# Substitutions in a minibinder against a DUF4838 domain-containing protein

The target was a DUF4838 domain-containing protein from Bacillota.

Target sequence: MHMEFQVLIHPDELSYEWIDRAIANDIDAIGIHPVGGYRARESLADLVERFKDNDFTDLIDYASDNGIKIEYEMHAASYLMPRELFSSHPEYFRVDETGNRNNDANFCVSNKEALQYVSNAAAILASGLYKSSDRYYFWLDDVKNKKCMCEKCRNLSMSDQQMIFINTVLKEIQKSNRKAKMAYLAYFNCITPPQKIKPVKGVFAEYAPMGKYVSETQTRENSKINEESDINNLFSVFSKSNSKVLEYWLDNSMFSNWTKPEKKFVPDNKMIKEDIEKYHSLGFEYISSFACYLGPQYTKLHGQPDLSAFFRCVEKYKG

Starting binder sequence: MDEDPSEFFEELREELLDYFKENGKDQKDLEAISKLDPDTQTDKYRLFFFLAYYGLIDFFPFH

Folding the sequences together gives this model.
């Protein structure tokens, strides 16, 4: 069974050390992840500015020249639709749960001008992502269930609203890159697949399994999280072809409370092995993990991280 | 964030415990949260994902 393995790191962590580690361990891609949260717009803007820095593009060239694909994964919504646009175009933004326009998260997917604005911005961004693969990752804001509640949107789930956004943006990018593919991020409320809006050609599911970490105490309206059921539901809408897991197994940034200096990190090797075996058996083609806070600064503090359990799974499952 | 990581974890765990008490979670759930260990990878992830899941933080920090 063919599988690709990837790691996701912050722009500041892209280094000859990380690239050489990827080469040595047959990693297929390095994803560059500007930080999310309330700084998502600023961190993505900083990344775009860094492409003017030859030291940064030299690293990307080195990776590409050695067969390591470069991808860019980030919460893009606030970059594509800046919050300050609310003063002149409040109708581009979501109607919140109280019936008011609100620039707190995401936007109105029923507004044609809003969709034109974000799709134009996304095409510019995609064309500027230095040596990106054809797989694009423009995630909505990192919040729970902040969908638009306007009259046209209110009967669409958060998943359906993401699907409208992804379909619209991907079609625009495909005008300049016919091979472009784009992730639907199955995360938070979007783990439930869209029911009304179907994916266009080139959309693939990217599954982020946060739910399994809360499964024993999650109520989910008096039900337990069933990861295999969630994945099977996703595959009833999205093809297994190009499907991806984005896990947290190697995310030292979360273990370190997103605070430098990086803590010494020991992955849960049993979970890694069992989870990868499970995702392989379920038919995912791409396996990836956040691997933030494991770069050169980590090595200076603690020596090389021991990622051998993950790398042994690469050896076992990569065709 | 320049805070001591153990104090940061303690404050967030306390917030989640208060939420559980206010929402009638049983003693088993309360004990599970009180025992989350900041030196254990999975327990840190569980704390942060619980906070996000119940909407106790507006943005998932720096993710």
């Amino acid at each position: 069974m063919h599988m690709e393995f990837q790691v996701l790191i912050h722009p500041d962590e892209l280094s000859y050390e990380w690239i050489d580690r990827a080469i040595a361990n047959d990693i297929d891609a390095i994803g560059i992840h500007p930080v999310g949260g309330y700084r998502a717009r600023e961190s993505l803007a900083d990344l775009v500015e860094r492409f003017k820095d030859n030291d940064f593009t030299d690293l990307i060239d080195y990776a590409s020249d050695n067969g390591i694909k470069i991808e860019y994964e980030m919460h893009a919504a606030s970059y594509l639709m800046p919050r300050e646009l609310f003063s002149s175009h409040p109708e581009y933004f979501r109607v919140d749960e109280t019936g008011n326009r609100n620039n707190d998260a995401n936007f109105c997917v029923s507004n044609k001008e809003a969709l034109q604005y974000v799709s134009n911005a996304a095409a510019i961004l995609a064309s500027g992502l230095y040596k990106s693969s054809d797989r694009y990752y423009f995630w909505l804001d990192d919040v729970k269930n902040k969908k638009c509640m306007c009259e046209k949107c209110r009967n669409l789930s958060m998943s359906d609203q993401q699907m409208i956004f992804i379909n619209t943006v991907l079609k625009e990018i495909q005008k300049s890159n016919r091979k472009a593919k784009m992730a639907y991020l199955a995360y938070f409320n979007c783990i439930t697949p869209p029911q009304k809006i179907k994916p266009v050609k080139g959309v693939f599911a990217e599954y982020a399994p946060m739910g399994k970490y809360v499964s024993e105490t999650q109520t989910r309206e008096n039900s337990k999280i069933n990861e295999e059921s969630d994945i099977n539901n996703l595959f009833s809408v999205f093809s297994k072809s190009n499907s991806k897991v984005l896990e947290y197994w190697l995310d030292n940034s979360m273990f370190s409370n997103w605070t430098k200096p990086e803590k010494k990190f020991v992955p849960d090797n049993k979970m890694i092995k069992e989870d990868i075996e499970k995702y392989h058996s379920l038919g995912f083609e791409y396996i990836s993990s956040f691997a933030c806070y494991l770069g050169p600064q980590y090595t200076k503090l603690h020596g090389q991280p021991d990622l051998s359990a993950f790398f042994r799974c690469v050896e076992k499952y990569k065709g | 964030m320049d805070e001591d990581p153990s104090e940061f974890f303690e404050e967030l765990r306390e917030e989640l415990l208060d939420y559980f008490k206010e929402n009638g979670k049983d003693q088993k759930d309360l004990e599970a949260i009180s025992k989350l260990d900041p030196d254990t990878q999975t327990d840190k992830y569980r704390l942060f994902f619980f906070l996000a899941y119940y909407g106790l933080i507006d943005f998932f920090p720096f993710h």

All structures and changes in binding described here were predicted by computer, and none was checked by experiment.

1. The first variant carried F60R, in the binder's C-terminal loop, where Phe60 rested against the target's Trp258. The substitution was predicted to impair binding severely, and the starting design remained the incumbent. No reliable pose emerged for the complex. Trading an aromatic ring for a flexible, charged chain may have cost a contact that this version of the loop needed.

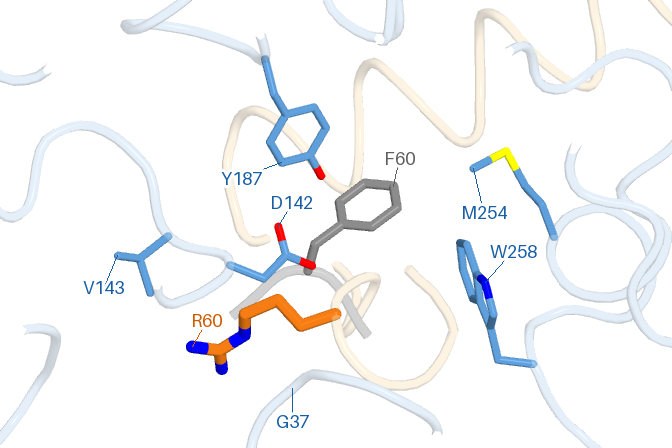
F60R near the target's Val143, Tyr187 and Trp258, with the old side chain in gray, the new one in orange and target residues in blue. Each close-up shows one of several predicted models, with close polar atoms joined by dashes; only those that persist from model to model count as bonds in the text.

2. Y45I changed a residue in the binder's third helix. Tyr45 lay against the target's Tyr213, Tyr248, Asp251, Met254 and Phe255, and hydrogen-bonded to the backbone of Tyr248 and Asp251. Relative to the incumbent, Y45I seemed in the model to strongly disfavor complex formation, and it was dropped. The binder could not be placed with confidence. Isoleucine is shorter and lacks a hydroxyl, losses that this design apparently could not absorb.

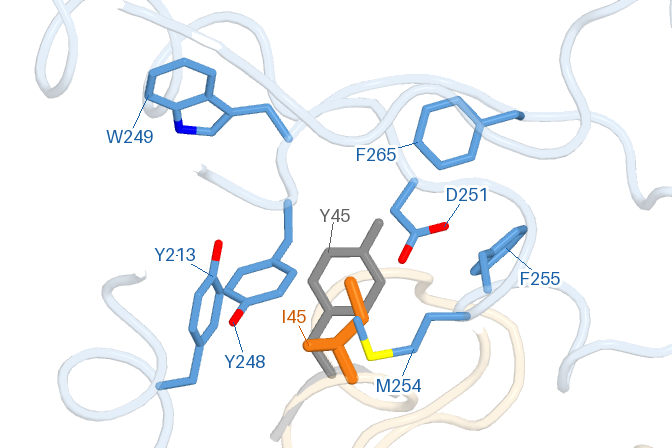
Y45I, overlaid on the earlier pose, among the target's Tyr213, Tyr248, Asp251 and Met254.

3. Farther along that helix came Y53E. Tyr53 used its backbone to hydrogen-bond to the target's Lys144. With Y53E in the binder, affinity was predicted to fall steeply, so the incumbent stayed. The binding geometry became uncertain. Glutamate could in principle make the same backbone bond, which suggests that the tyrosine side chain mattered too.

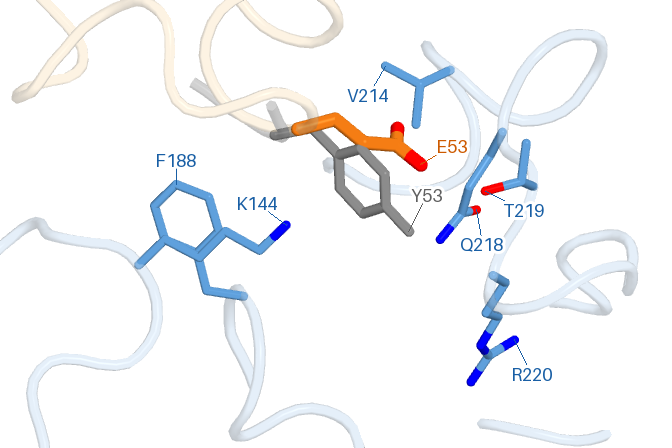
Y53E, overlaid on the earlier pose, near the target's Lys144, Phe188 and Val214.

4. This variant combined F48I with F60R. Phe48, in the third helix, contacted the target's Met254, Asn257 and Trp258, and Phe60 also leaned on Trp258. The pair was predicted to weaken binding greatly and was discarded. It gave no dependable complex. Two rings had been taken from around one tryptophan, but F60R alone had already fared badly in this background, so the effect of F48I could not be separated.

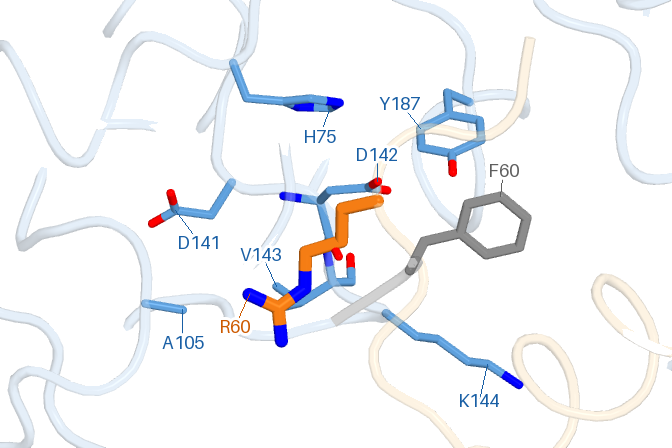
F60R, overlaid on the earlier pose, near the target's Asp142, Val143 and Tyr187.

5. D39M and F49W came together. The binder's loop residue Asp39 only grazed the target's Phe255 and Lys263, while Phe49, in the third helix, sat among the target's Met210, Tyr213, Tyr248 and Met254. Compared with the incumbent, the pair appeared to make the modelled complex much less favorable, and neither was kept. The pose was unreliable. Tryptophan may have been too bulky for that hydrophobic pocket, although losing the aspartate could also have disturbed the binder's loop.

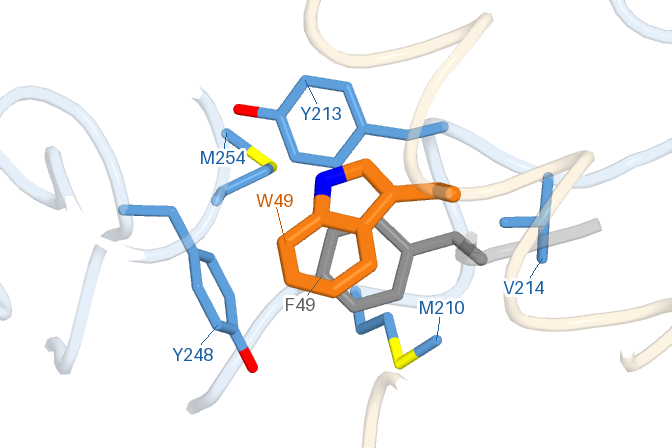
F49W among the target's Met210, Tyr213, Tyr248 and Met254.

6. Next, F48I was paired with F59L. Phe48 touched the target's Met254, Asn257 and Trp258, and Phe59, in the C-terminal loop, touched the target's Tyr38 and Val143. A binder carrying both was expected to lose much of its affinity, and the incumbent stood. No convincing arrangement of the two proteins was found. Both replacements stayed hydrophobic, so the size or flat shape of one or both rings may have mattered.

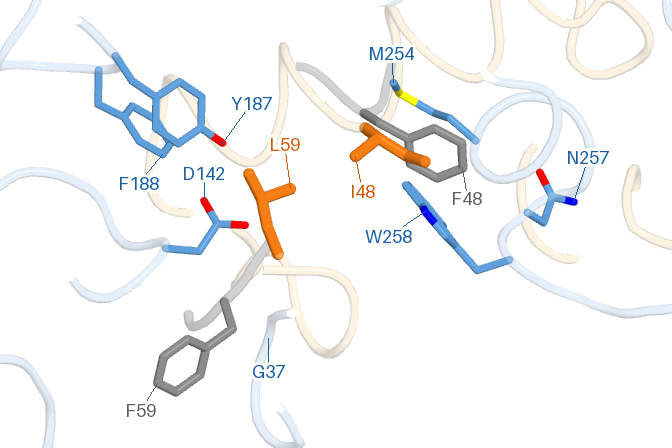
F59L and F48I, overlaid on the earlier pose, near the target's Gly37, Met254, Asn257 and Trp258.

7. This variant carried F8K, P61D and H63Q. Phe8, in the first helix, contacted the target's Asn257. Pro61 rested on the target's Trp258 and bonded to it through its own backbone. The terminal His63 lay against the target's Tyr248 and Phe290, hydrogen-bonded to Asp251, and made a backbone bond to His33. Together the substitutions did heavy damage to predicted binding, and they were set aside. The complex was poorly defined. Placing charges at two nonpolar contacts, or freeing the loop from its rigid proline, could explain this, but no single cause was isolated.

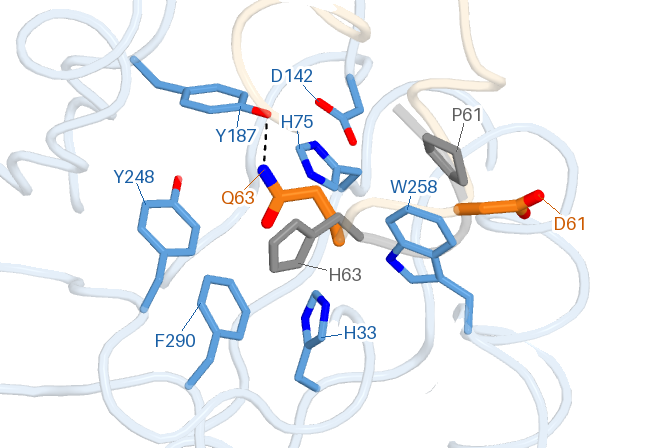
H63Q and P61D near the target's His33, Tyr248, Trp258 and Phe290.

8. Y53R returned to the helical tyrosine whose backbone bonded to the target's Lys144. Against the incumbent, it seemed to sharply disfavor the predicted complex and was rejected. Again the binder had no trustworthy placement. Both charges had now been tried here with the same result, pointing to a need for the tyrosine's ring more than to simple charge repulsion.

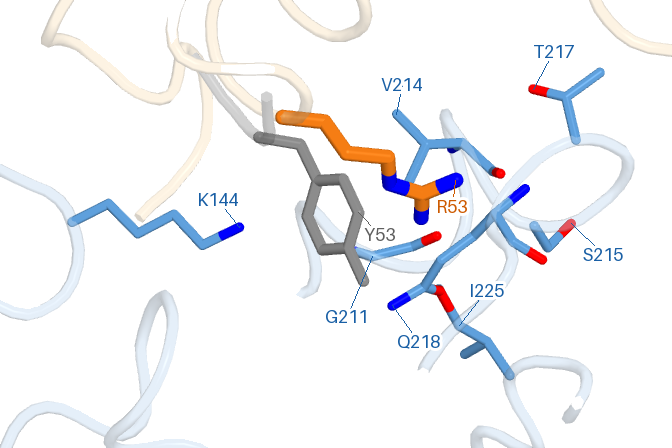
Y53R, overlaid on the earlier pose, near the target's Lys144, Val214 and Ile225.

9. F20M, K25R and F49M were made together. The binder's Phe20, in the first helix, and Lys25, in the following loop, had no consistent target contacts, while Phe49 occupied the pocket lined by the target's Met210, Tyr213, Tyr248 and Met254. With these substitutions, computed affinity dropped a long way, leaving the starting design in place. The pose was not credible. Flexible methionine may have filled the pocket less well than a ring, or the other changes may have unsettled the binder's fold.

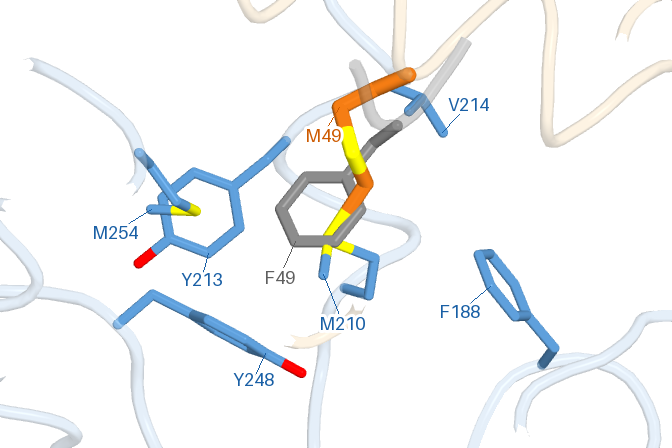
F49M among the target's Phe188, Met210, Tyr213, Tyr248 and Met254.

10. This variant combined S6D, T40S and H63Q. Ser6, near the binder's N-terminus, had no lasting target contact, and the loop residue Thr40 brushed the target's Phe255. His63 contacted the target's Tyr248 and Phe290 and bonded to His33 and Asp251. The trio was predicted to improve binding, and it became the incumbent. Gln63 kept both hydrogen bonds but gave up the packing against the two rings. Asp6 made no steady contact, Ser40 still only brushed Phe255, and the binder's Gln41 began packing against that same target residue. These small shifts did not clearly explain the gain, though they suggested that H63Q was not enough by itself to account for variant 7.

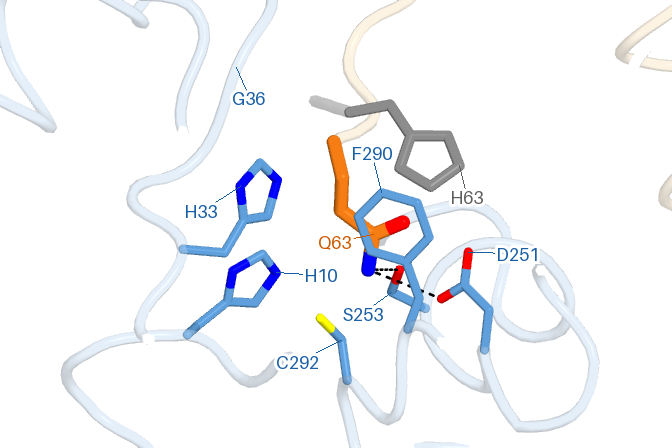
H63Q near the target's His33, Gly36, Asp251 and Phe290.

11. F60R was then made on the new incumbent, where Phe60 still rested on the target's Trp258. Relative to that design, it seemed to favor formation of the modelled complex, and it was carried forward. Arg60 lay against a different patch, the target's Gly37, Tyr38 and Val143, and hydrogen-bonded to the backbone of Asp104, despite the like charge of the target's Arg83 nearby. The binder's Asp6 gained a hydrogen bond to the target's Asn257 and a salt bridge to Lys263, and the binder's Thr42 packed against the target's Met271. Meanwhile, the binder's Phe59 left Tyr38 and its Gln63 lost both hydrogen bonds. Arginine can pack with its long stem while bonding at its tip, which apparently suited a rearranged loop. The contrast with variant 1 suggested that it depended on one or more substitutions from variant 10.

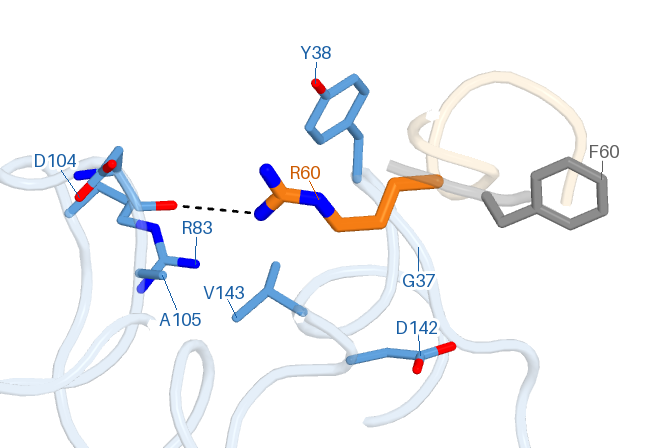
F60R near the target's Gly37, Tyr38, Arg83, Asp104 and Val143.

12. D26N altered the loop before the binder's second helix, where Asp26 had no regular contact with the target. With it, affinity was predicted to decline sharply, and the incumbent was retained. The model no longer settled on a pose. Interface contacts offered no explanation, although the aspartate's charge might have helped stabilize the start of the helix.

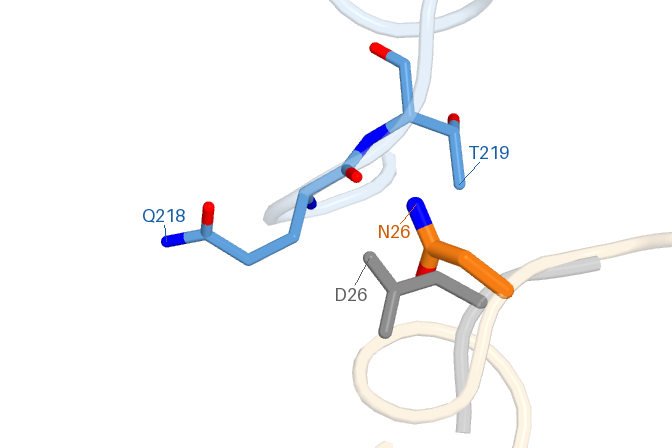
D26N, overlaid on the earlier pose, near the target's Gln218 and Thr219.

13. P5A was combined with Y45I. Pro5, near the N-terminus, made no steady target contact. Tyr45 still touched the target's Tyr213, Tyr248, Asp251, Met254 and Phe255, with hydrogen bonds to the backbone of Tyr248 and Asp251. The pair was expected to strengthen binding and took over as the incumbent. Ala5 stayed clear of the target, while Ile45 kept only the hydrophobic contacts with Tyr213, Tyr248 and Met254. The binder's Gln41 moved a hydrogen bond from the backbone of the target's Asp268 to that of Tyr248, perhaps replacing one the tyrosine had supplied. The binder's Lys25 switched its salt bridge from the target's Glu216 to Glu221, and the binder's Asp29 left the like charge of Glu216 to rest on Thr219. Given variant 2, isoleucine apparently needed P5A or the earlier substitutions, and neither new change could be credited alone.

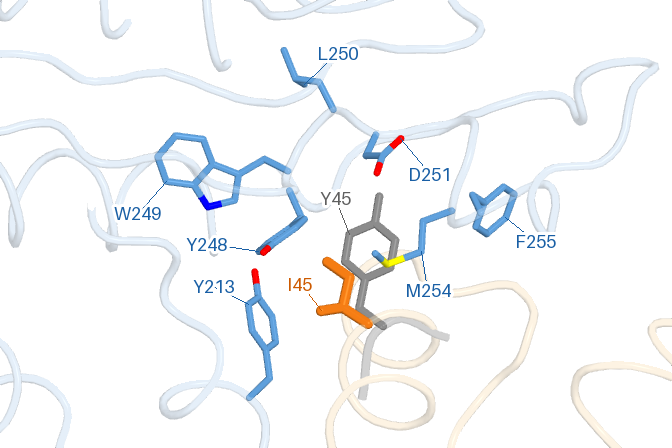
Y45I among the target's Tyr213, Tyr248, Asp251 and Met254.

14. This variant carried K28R, F49Y and Y53F. Lys28, in the second helix, had no persistent target contact. Phe49 sat among the target's Met210, Tyr213, Tyr248 and Met254, and Tyr53 by now packed against the target's Val214 and Ile225 as well as bonding to Lys144. Relative to the incumbent, the set seemed to strongly disfavor the computed complex and was not adopted. No firm pose was obtained. An added hydroxyl may have fitted poorly in the pocket around the binder's position 49, but the missing hydroxyl at 53, or K28R, could also have contributed.

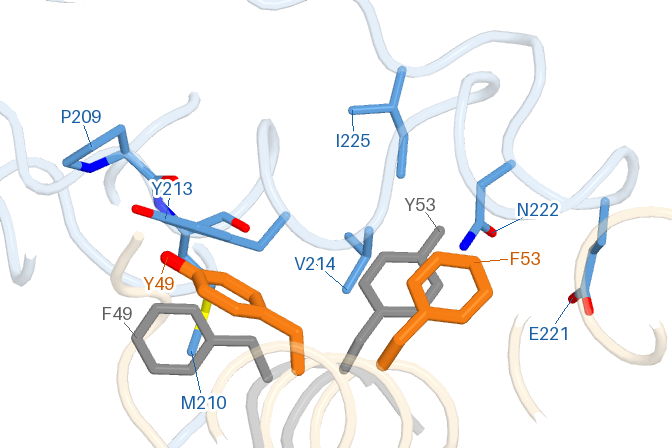
F49Y and Y53F, overlaid on the earlier pose, near the target's Met210, Tyr213, Val214 and Ile225.

The best design overall was variant 13, carrying P5A, S6D, T40S, Y45I, F60R and H63Q. It had a confidently modelled interface and was predicted to bind far better than the starting design.

Final binder sequence: MDEDADEFFEELREELLDYFKENGKDQKDLEAISKLDPDSQTDKIRLFFFLAYYGLIDFRPFQ

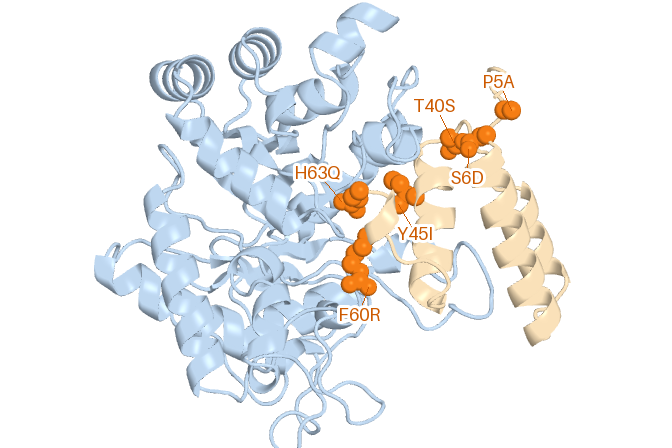
The final complex, with the target in pale blue, the binder in pale orange and side chains that differ from the start as orange spheres.

For this target, the predictions favored a hydrophobic face on the binder's third helix. Ile45 and Phe49 covered the target's Tyr213, Tyr248 and Met254, Phe48 met Met254 and Trp258, and Tyr53 met Val214 and Ile225. In the binder's tail, Phe59 and Phe62 also lay against Trp258.

Around that core, the models favored polar side chains with specific partners. The binder's Gln41 bonded to the target backbone at Tyr248 and Asp251, its Asp6 and Lys25 paired with the target's Lys263 and Glu221, and its Gln63 bonded to the target's Gly36 and Asp142. The binder's Arg60 reached from the target's Tyr38 and Val143 to the backbone of Asp104.

The predictions argued against a charge at binder position 53 and against D26N. They also favored keeping Phe48 and Phe49, although those were only ever replaced alongside other residues. Arg60 and Ile45 were each strongly disfavored in the starting design and appeared in better designs only with other substitutions, so the predictions supported them in that company alone.